Student: The target is an immunoglobulin I-set domain-containing protein from Clupeocephala: MEGFVETERSQVVSQGDAALIHPPQIHSFPRPGITWFRDGRKIPPSNRIAITLENTLVILSAVAPDAGRYYAQAVNDKNGENKTSHPVVLNIESK

The starting nanobody is: EVQLVESGGGLVQPGGSLRLSCAASGRTFSTYYMGWFRQAPGQEREFVALIKWSSGIADYSDSAKGRFTISRDNAKNTVYLQMNSLKPEDTGVYFCAAINTRGRYRSYWGQGTQVTVSS

Predicted complex (target, then binder):
Amino acid sequence: MEGFVETERSQVVSQGDAALIHPPQIHSFPRPGITWFRDGRKIPPSNRIAITLENTLVILSAVAPDAGRYYAQAVNDKNGENKTSHPVVLNIESK
Amino acid sequence: EVQLVESGGGLVQPGGSLRLSCAASGRTFSTYYMGWFRQAPGQEREFVALIKWSSGIADYSDSAKGRFTISRDNAKNTVYLQMNSLKPEDTGVYFCAAINTRGRYRSYWGQGTQVTVSS
Repeated sequence: MEGFVETERSQVVSQGDAALIHPPQIHSFPRPGITWFRDGRKIPPSNRIAITLENTLVILSAVAPDAGRYYAQAVNDKNGENKTSHPVVLNIESK
Repeated sequence: EVQLVESGGGLVQPGGSLRLSCAASGRTFSTYYMGWFRQAPGQEREFVALIKWSSGIADYSDSAKGRFTISRDNAKNTVYLQMNSLKPEDTGVYFCAAINTRGRYRSYWGQGTQVTVSS
């Protein structure tokens, strides 16, 4: 499994605005499962935080606790190997 | 001044179709993702569909896959959501959004258009 190809380094989003965090492309076959983490913890399910079919993380209305280091983990379901993307740092600013 | 103006909402029976439009103006959106989000009464907004303006590559929520198609028309500066096989749970206000992931940019939202799926 090849590692991640490209990643955003940091993003700044105003409180209340939407944020998109894209997974870097992975050149792998078969396609790995993608799980999103923030600051070392798996992101809990939420209506406000969605994962698209292409594994983009969507934060619909950003709040201060959304700030953090976001990264994707690609897992090969057959052998359990994984690779972790470089983090994207999300900063939330007051309007 | 940036404006996103949605239209095309209405009342439709289950199984029916609607096409929503979002006319965008006030700046260049070539580095933006455009999206559709919806909100039912008493619920939080939820993601429906995204499109990368520059490439036209689309992305969807699980609930939209296979039923909805997002597209855009560069010449008209307009984003569309074709909604087929509508269900009562698709009822809500549909908002167009423009979202940039590069640097320090704000997202923009339209006022919304009502979609009601009811017999």

Tutor: Every structure and binding outcome here is a computational prediction, not a measurement.

Student: Numbering sequentially along each chain, is there any benefit from swapping the binder's Ser107 to Thr?

Tutor: No predicted benefit, and no harm. This CDR3 serine hydrogen-bonds to the target's Asp17 and the backbone of Ala18. Threonine, also small and hydroxyl-bearing, loses the side-chain bond to Asp17 but keeps the rest. The starting design remains the current lead.

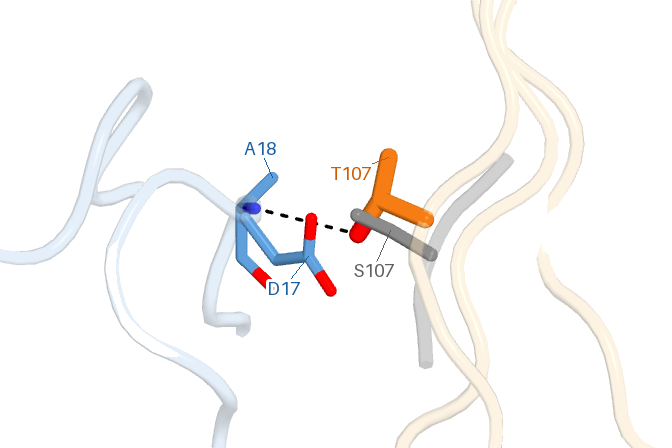
Ser107 to Thr beside target Asp17 and Ala18, with the old side chain gray, the new orange and target residues blue. In every panel, a dashed line is a polar contact in that particular model; only those that persist from model to model count as bonds in the text.

Student: Following Tyr105 to Arg, how does the binder compare?

Tutor: It is predicted to bind comparably, so the lead stays. This CDR3 tyrosine has no steady contact, and arginine only grazes the target's Val12, Val13, Ser14 and Asp17.

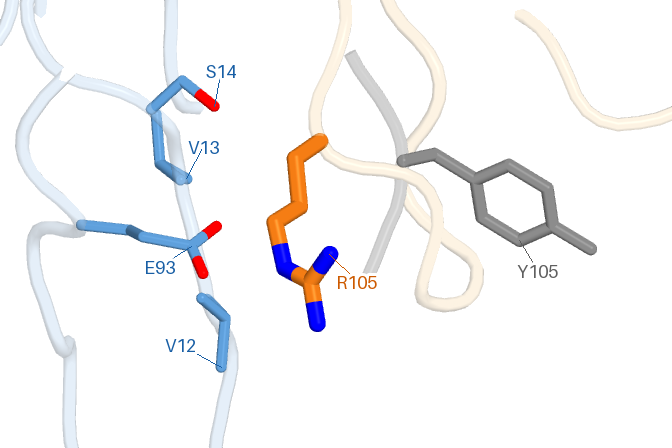
Tyr105 to Arg near target Val12, Val13, Ser14 and Glu93.

Student: Does Ser107 to Tyr gain affinity?

Tutor: No, predicted affinity falls sharply. No reliable pose emerges, perhaps because the ring cannot fit where serine nestles against the target's Asp17 and Ala18.

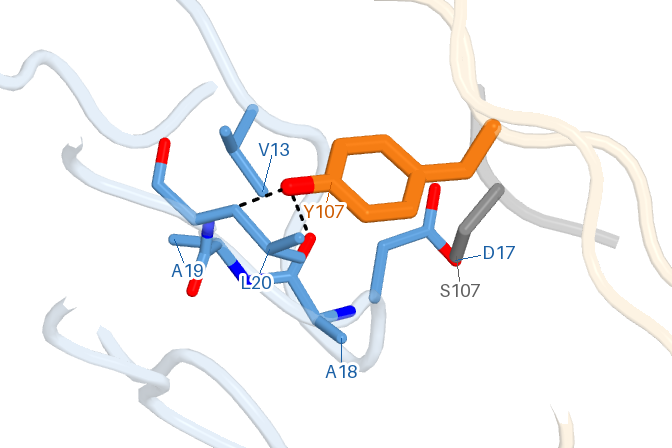
Ser107 to Tyr among target Val13, Asp17, Ala18, Ala19 and Leu20.

Student: Where does the Tyr33 to Ser variant rank?

Tutor: Level with the current lead in the predictions, so it isn't kept. The CDR1 tyrosine lies against the target's Leu20 and His22 and hydrogen-bonds to His22. Serine hardly reaches either, while the binder's Ile99 gains contact with target Ala19. The ring appears dispensable.

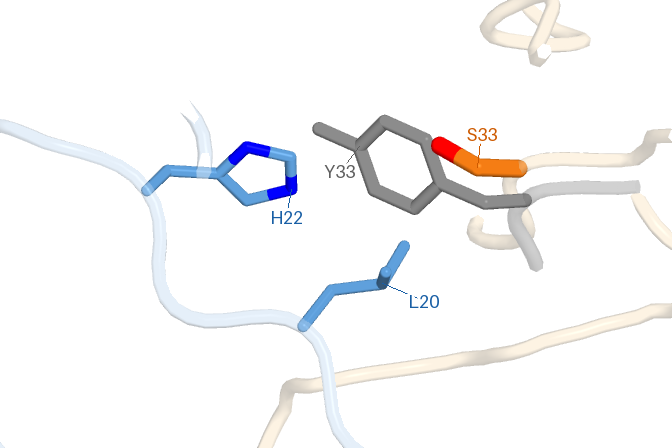
Tyr33 to Ser beside target Leu20 and His22.

Student: Would Ser107 to His bind weaker or stronger?

Tutor: Much weaker, by prediction, with no dependable pose. Histidine can hydrogen-bond, but its ring probably crowds the target's Asp17 and Ala18.

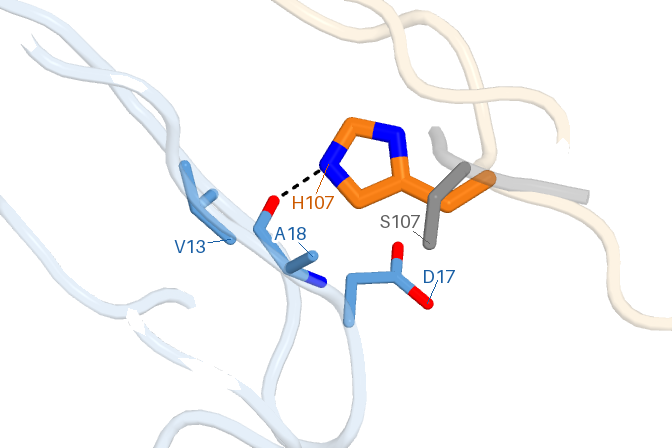
Ser107 to His near target Val13, Asp17 and Ala18.

Student: Any benefit from Ser107 to Pro?

Tutor: None. It is a large predicted liability, and the pose is uncertain. Proline lacks both the hydroxyl and the backbone NH, which plausibly undoes the bonding to target Asp17 and Ala18.

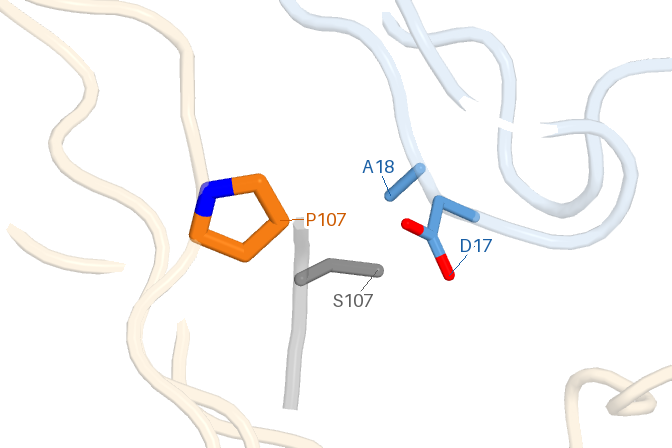
Ser107 to Pro beside target Asp17 and Ala18.

Student: How does the binder compare after Asp59 to Leu?

Tutor: Predicted binding is far worse, without a trustworthy pose. This CDR2 aspartate hydrogen-bonds to the target's Thr52 and the backbone of Leu53 and Glu54. Leucine removes a like charge near Glu54, but cannot make those bonds, which likely matter more.

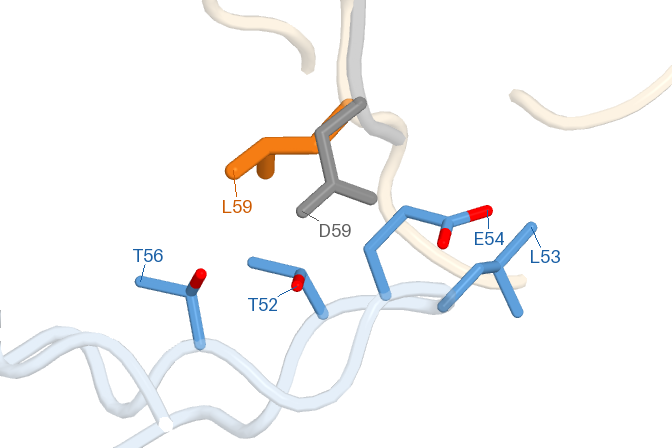
Asp59 to Leu, laid onto the earlier pose, with target Thr52, Leu53, Glu54 and Thr56.

Student: Does Ile99 to Leu raise affinity?

Tutor: No, it lowers predicted affinity. Either CDR3 side chain rests on the target's Ala18 and Leu20, and the binder's Trp109 gains contact with Ala18. However, target Asp17 loses its salt bridge with Arg106 and its bond to the Ser107 backbone. The different branching may nudge the loop.

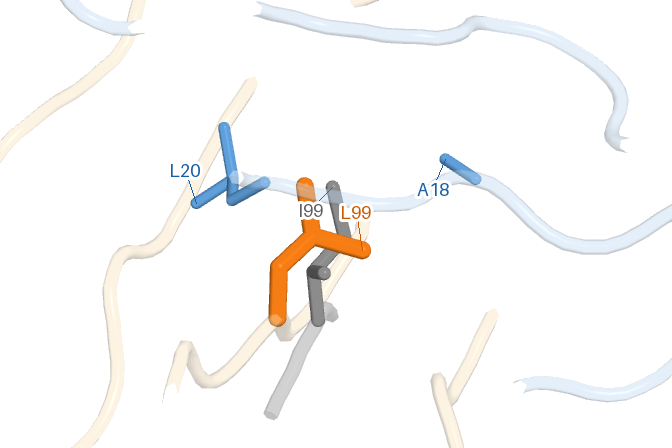
Ile99 to Leu against target Ala18 and Leu20.

Student: How should Ser107 to Ala be ranked?

Tutor: Below the current lead, computationally. Alanine keeps the backbone bond to target Asp17, but loses the hydroxyl's bonds to Asp17 and Ala18, and the Arg106 salt bridge goes too. The binder's Tyr105 now meets target Gln11 and Leu20, apparently without compensating. Smallness alone seems insufficient.

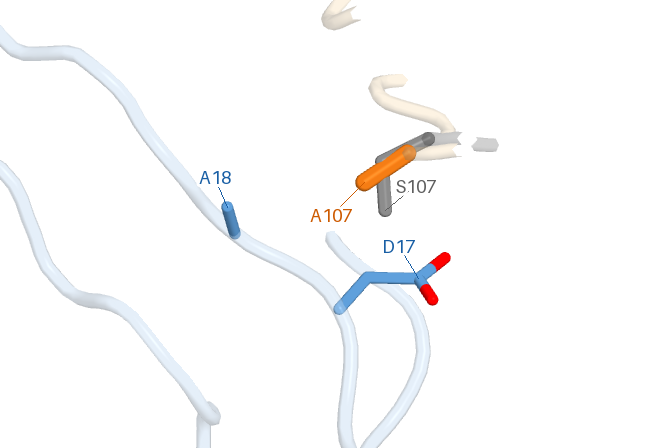
Ser107 to Ala beside target Asp17 and Ala18.

Student: Would Asn100 to Asp bind weaker or stronger?

Tutor: Stronger, according to the prediction, and it becomes the current lead. Neither residue steadily touches the target, so the effect is presumably indirect, perhaps through CDR3's shape. The binder's Arg104 gains a hydrogen bond to target Ser14, Tyr105 pairs backbones with target Val12, and Tyr60 leans on target Leu53. The binder's Thr101 eases off target Leu20.

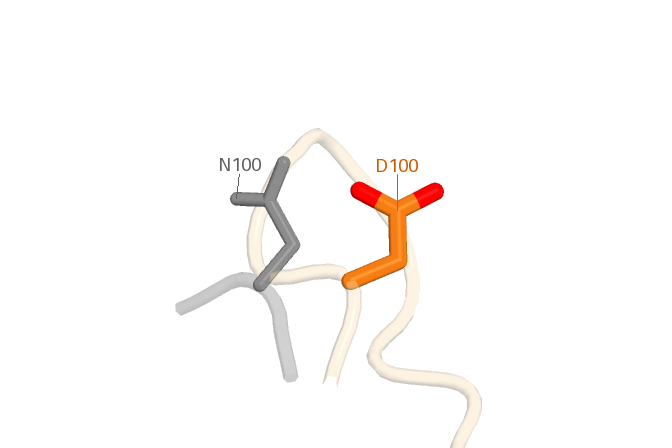
Asn100 to Asp, with no target residue close enough to draw.

Student: On that background, any benefit from Tyr105 to Trp?

Tutor: None, it's a predicted liability. Tyrosine now pairs backbones with the target's Val12 and Ser14 and covers Val13, Ala19 and Leu20. Tryptophan keeps that packing and adds Gln11, but loses the Ser14 bond. Its larger ring may disturb the backbone alignment.

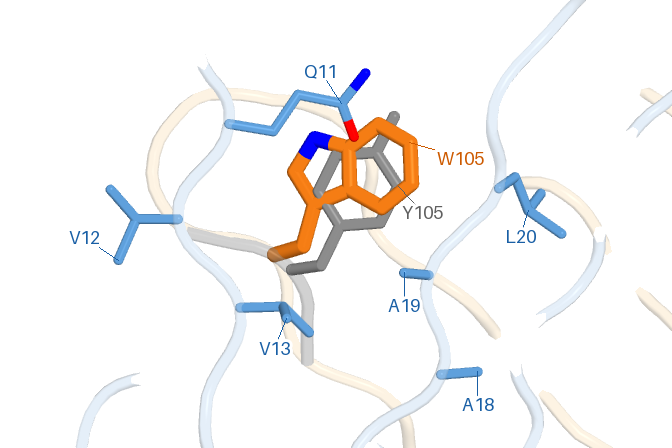
Tyr105 to Trp among target Gln11, Val12, Val13, Ala19 and Leu20.

Student: Following Asp59 to Ser, how does binding compare?

Tutor: It is predicted to be far worse, with no convincing pose. Since leucine also fares badly, the target's Thr52 to Glu54 stretch seems to need the carboxylate's reach and multiple hydrogen bonds, beyond what one short hydroxyl offers.

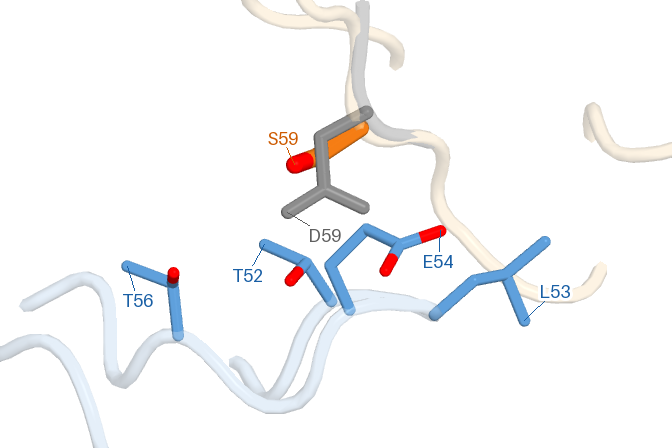
Asp59 to Ser, laid onto the earlier pose, with target Thr52, Leu53, Glu54 and Thr56.

Student: Is Thr101 to Ile an affinity gain?

Tutor: No, computed affinity drops steeply. In CDR3, threonine just brushes the target's Leu20, and isoleucine just brushes His22, which explains little. Elsewhere, Arg104 loses target Val12 and Ser14, and Tyr60 loses its packing on target Leu53, suggesting an indirect disturbance.

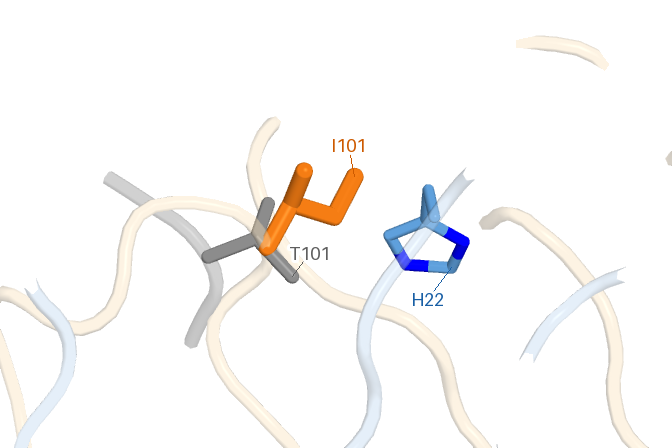
Thr101 to Ile near target His22, with the old binder laid onto the new pose.

Student: Where does Ser107 to Asp rank?

Tutor: Far below the current lead in the predictions, with no settled pose. Replacing the hydroxyl with a carboxylate beside the target's Asp17 probably brings charge repulsion.

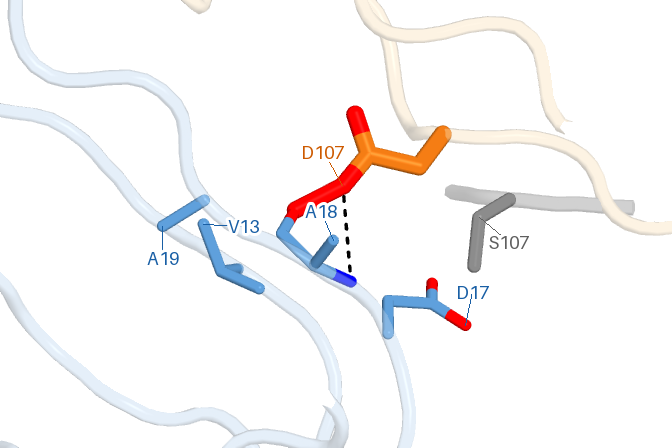
Ser107 to Asp near target Val13, Asp17, Ala18 and Ala19.

Student: Would Arg106 to Lys bind weaker or stronger?

Tutor: Weaker, the modelling suggests. This CDR3 arginine forms a salt bridge with the target's Asp17, which lysine scarcely touches. The charge is the same, so arginine's reach and broad guanidinium group likely matter.

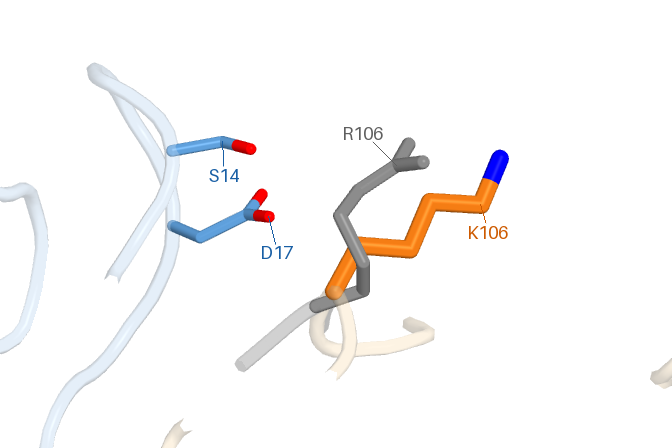
Arg106 to Lys near target Ser14 and Asp17.

Student: Any benefit from Ser107 to Met?

Tutor: None, and the predicted cost is large. Methionine touches the target's Asp17, Ala18 and Leu60, but the hydroxyl's bonds vanish and the pose shifts. The binder's Phe47 and Leu50 find new contacts, while Tyr33 loses target His22 and Phe37 loses target Val58. The long side chain seems to fit only by displacing the binder.

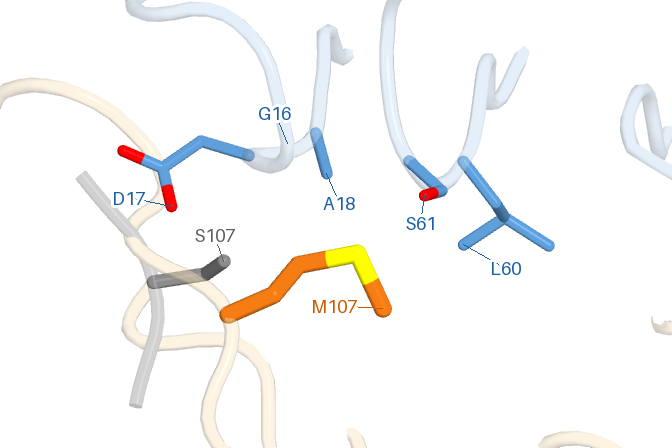
Ser107 to Met among target Gly16, Asp17, Ala18, Leu60 and Ser61.

Student: How does the binder compare following Arg104 to Val?

Tutor: It is predicted to bind better and becomes the current lead. This CDR3 arginine touches the target's Val12, hydrogen-bonds to Ser14 and forms a salt bridge with Glu93. Valine gives up both polar links but sits against Val12, Val13, Ser14 and Glu93, while the binder's Arg106 takes over the Glu93 bridge. A compact, branched side chain plausibly suits this strand.

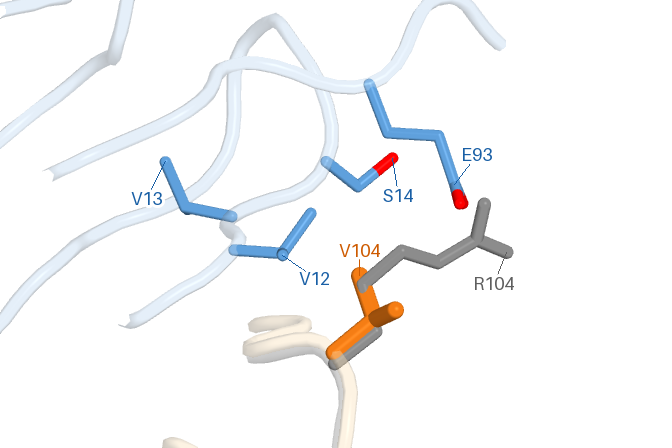
Arg104 to Val against target Val12, Val13, Ser14 and Glu93.

Student: Which design is best overall?

Tutor: The one carrying Asn100 to Asp and Arg104 to Val. Its modelled interface is confident, and it is predicted to bind far better than the start: EVQLVESGGGLVQPGGSLRLSCAASGRTFSTYYMGWFRQAPGQEREFVALIKWSSGIADYSDSAKGRFTISRDNAKNTVYLQMNSLKPEDTGVYFCAAIDTRGVYRSYWGQGTQVTVSS

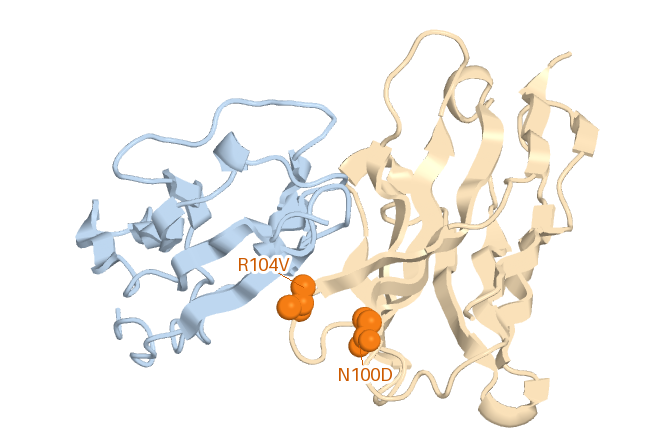
The whole final complex, with the target pale blue, the binder pale orange and the changed side chains as orange spheres.

Student: What does this target want from a binder?

Tutor: The predictions favor two polar anchors: Asp59 bonding to the target's Thr52 to Glu54 stretch, and a small hydroxyl residue, Ser or Thr, at binder position 107 against target Asp17 and Ala18.

Along the target's Val12 to Ser14 strand, they favor compact Val104 and backbone pairing by Tyr105, with Arg106 supplying a salt bridge. Ile99 covers target Ala18 and Leu20, while Asp100 and Thr101 seem to support the loop indirectly. Framework Phe37, Phe47 and Tyr60 also contact the target but are untested, and the Tyr33 ring looks optional.

They disfavor bulk, negative charge, proline or loss of the hydroxyl at 107, Leu or Ser at 59, and Ile at 101. Even the conservative swaps Ile99 to Leu, Tyr105 to Trp and Arg106 to Lys are expected to weaken binding.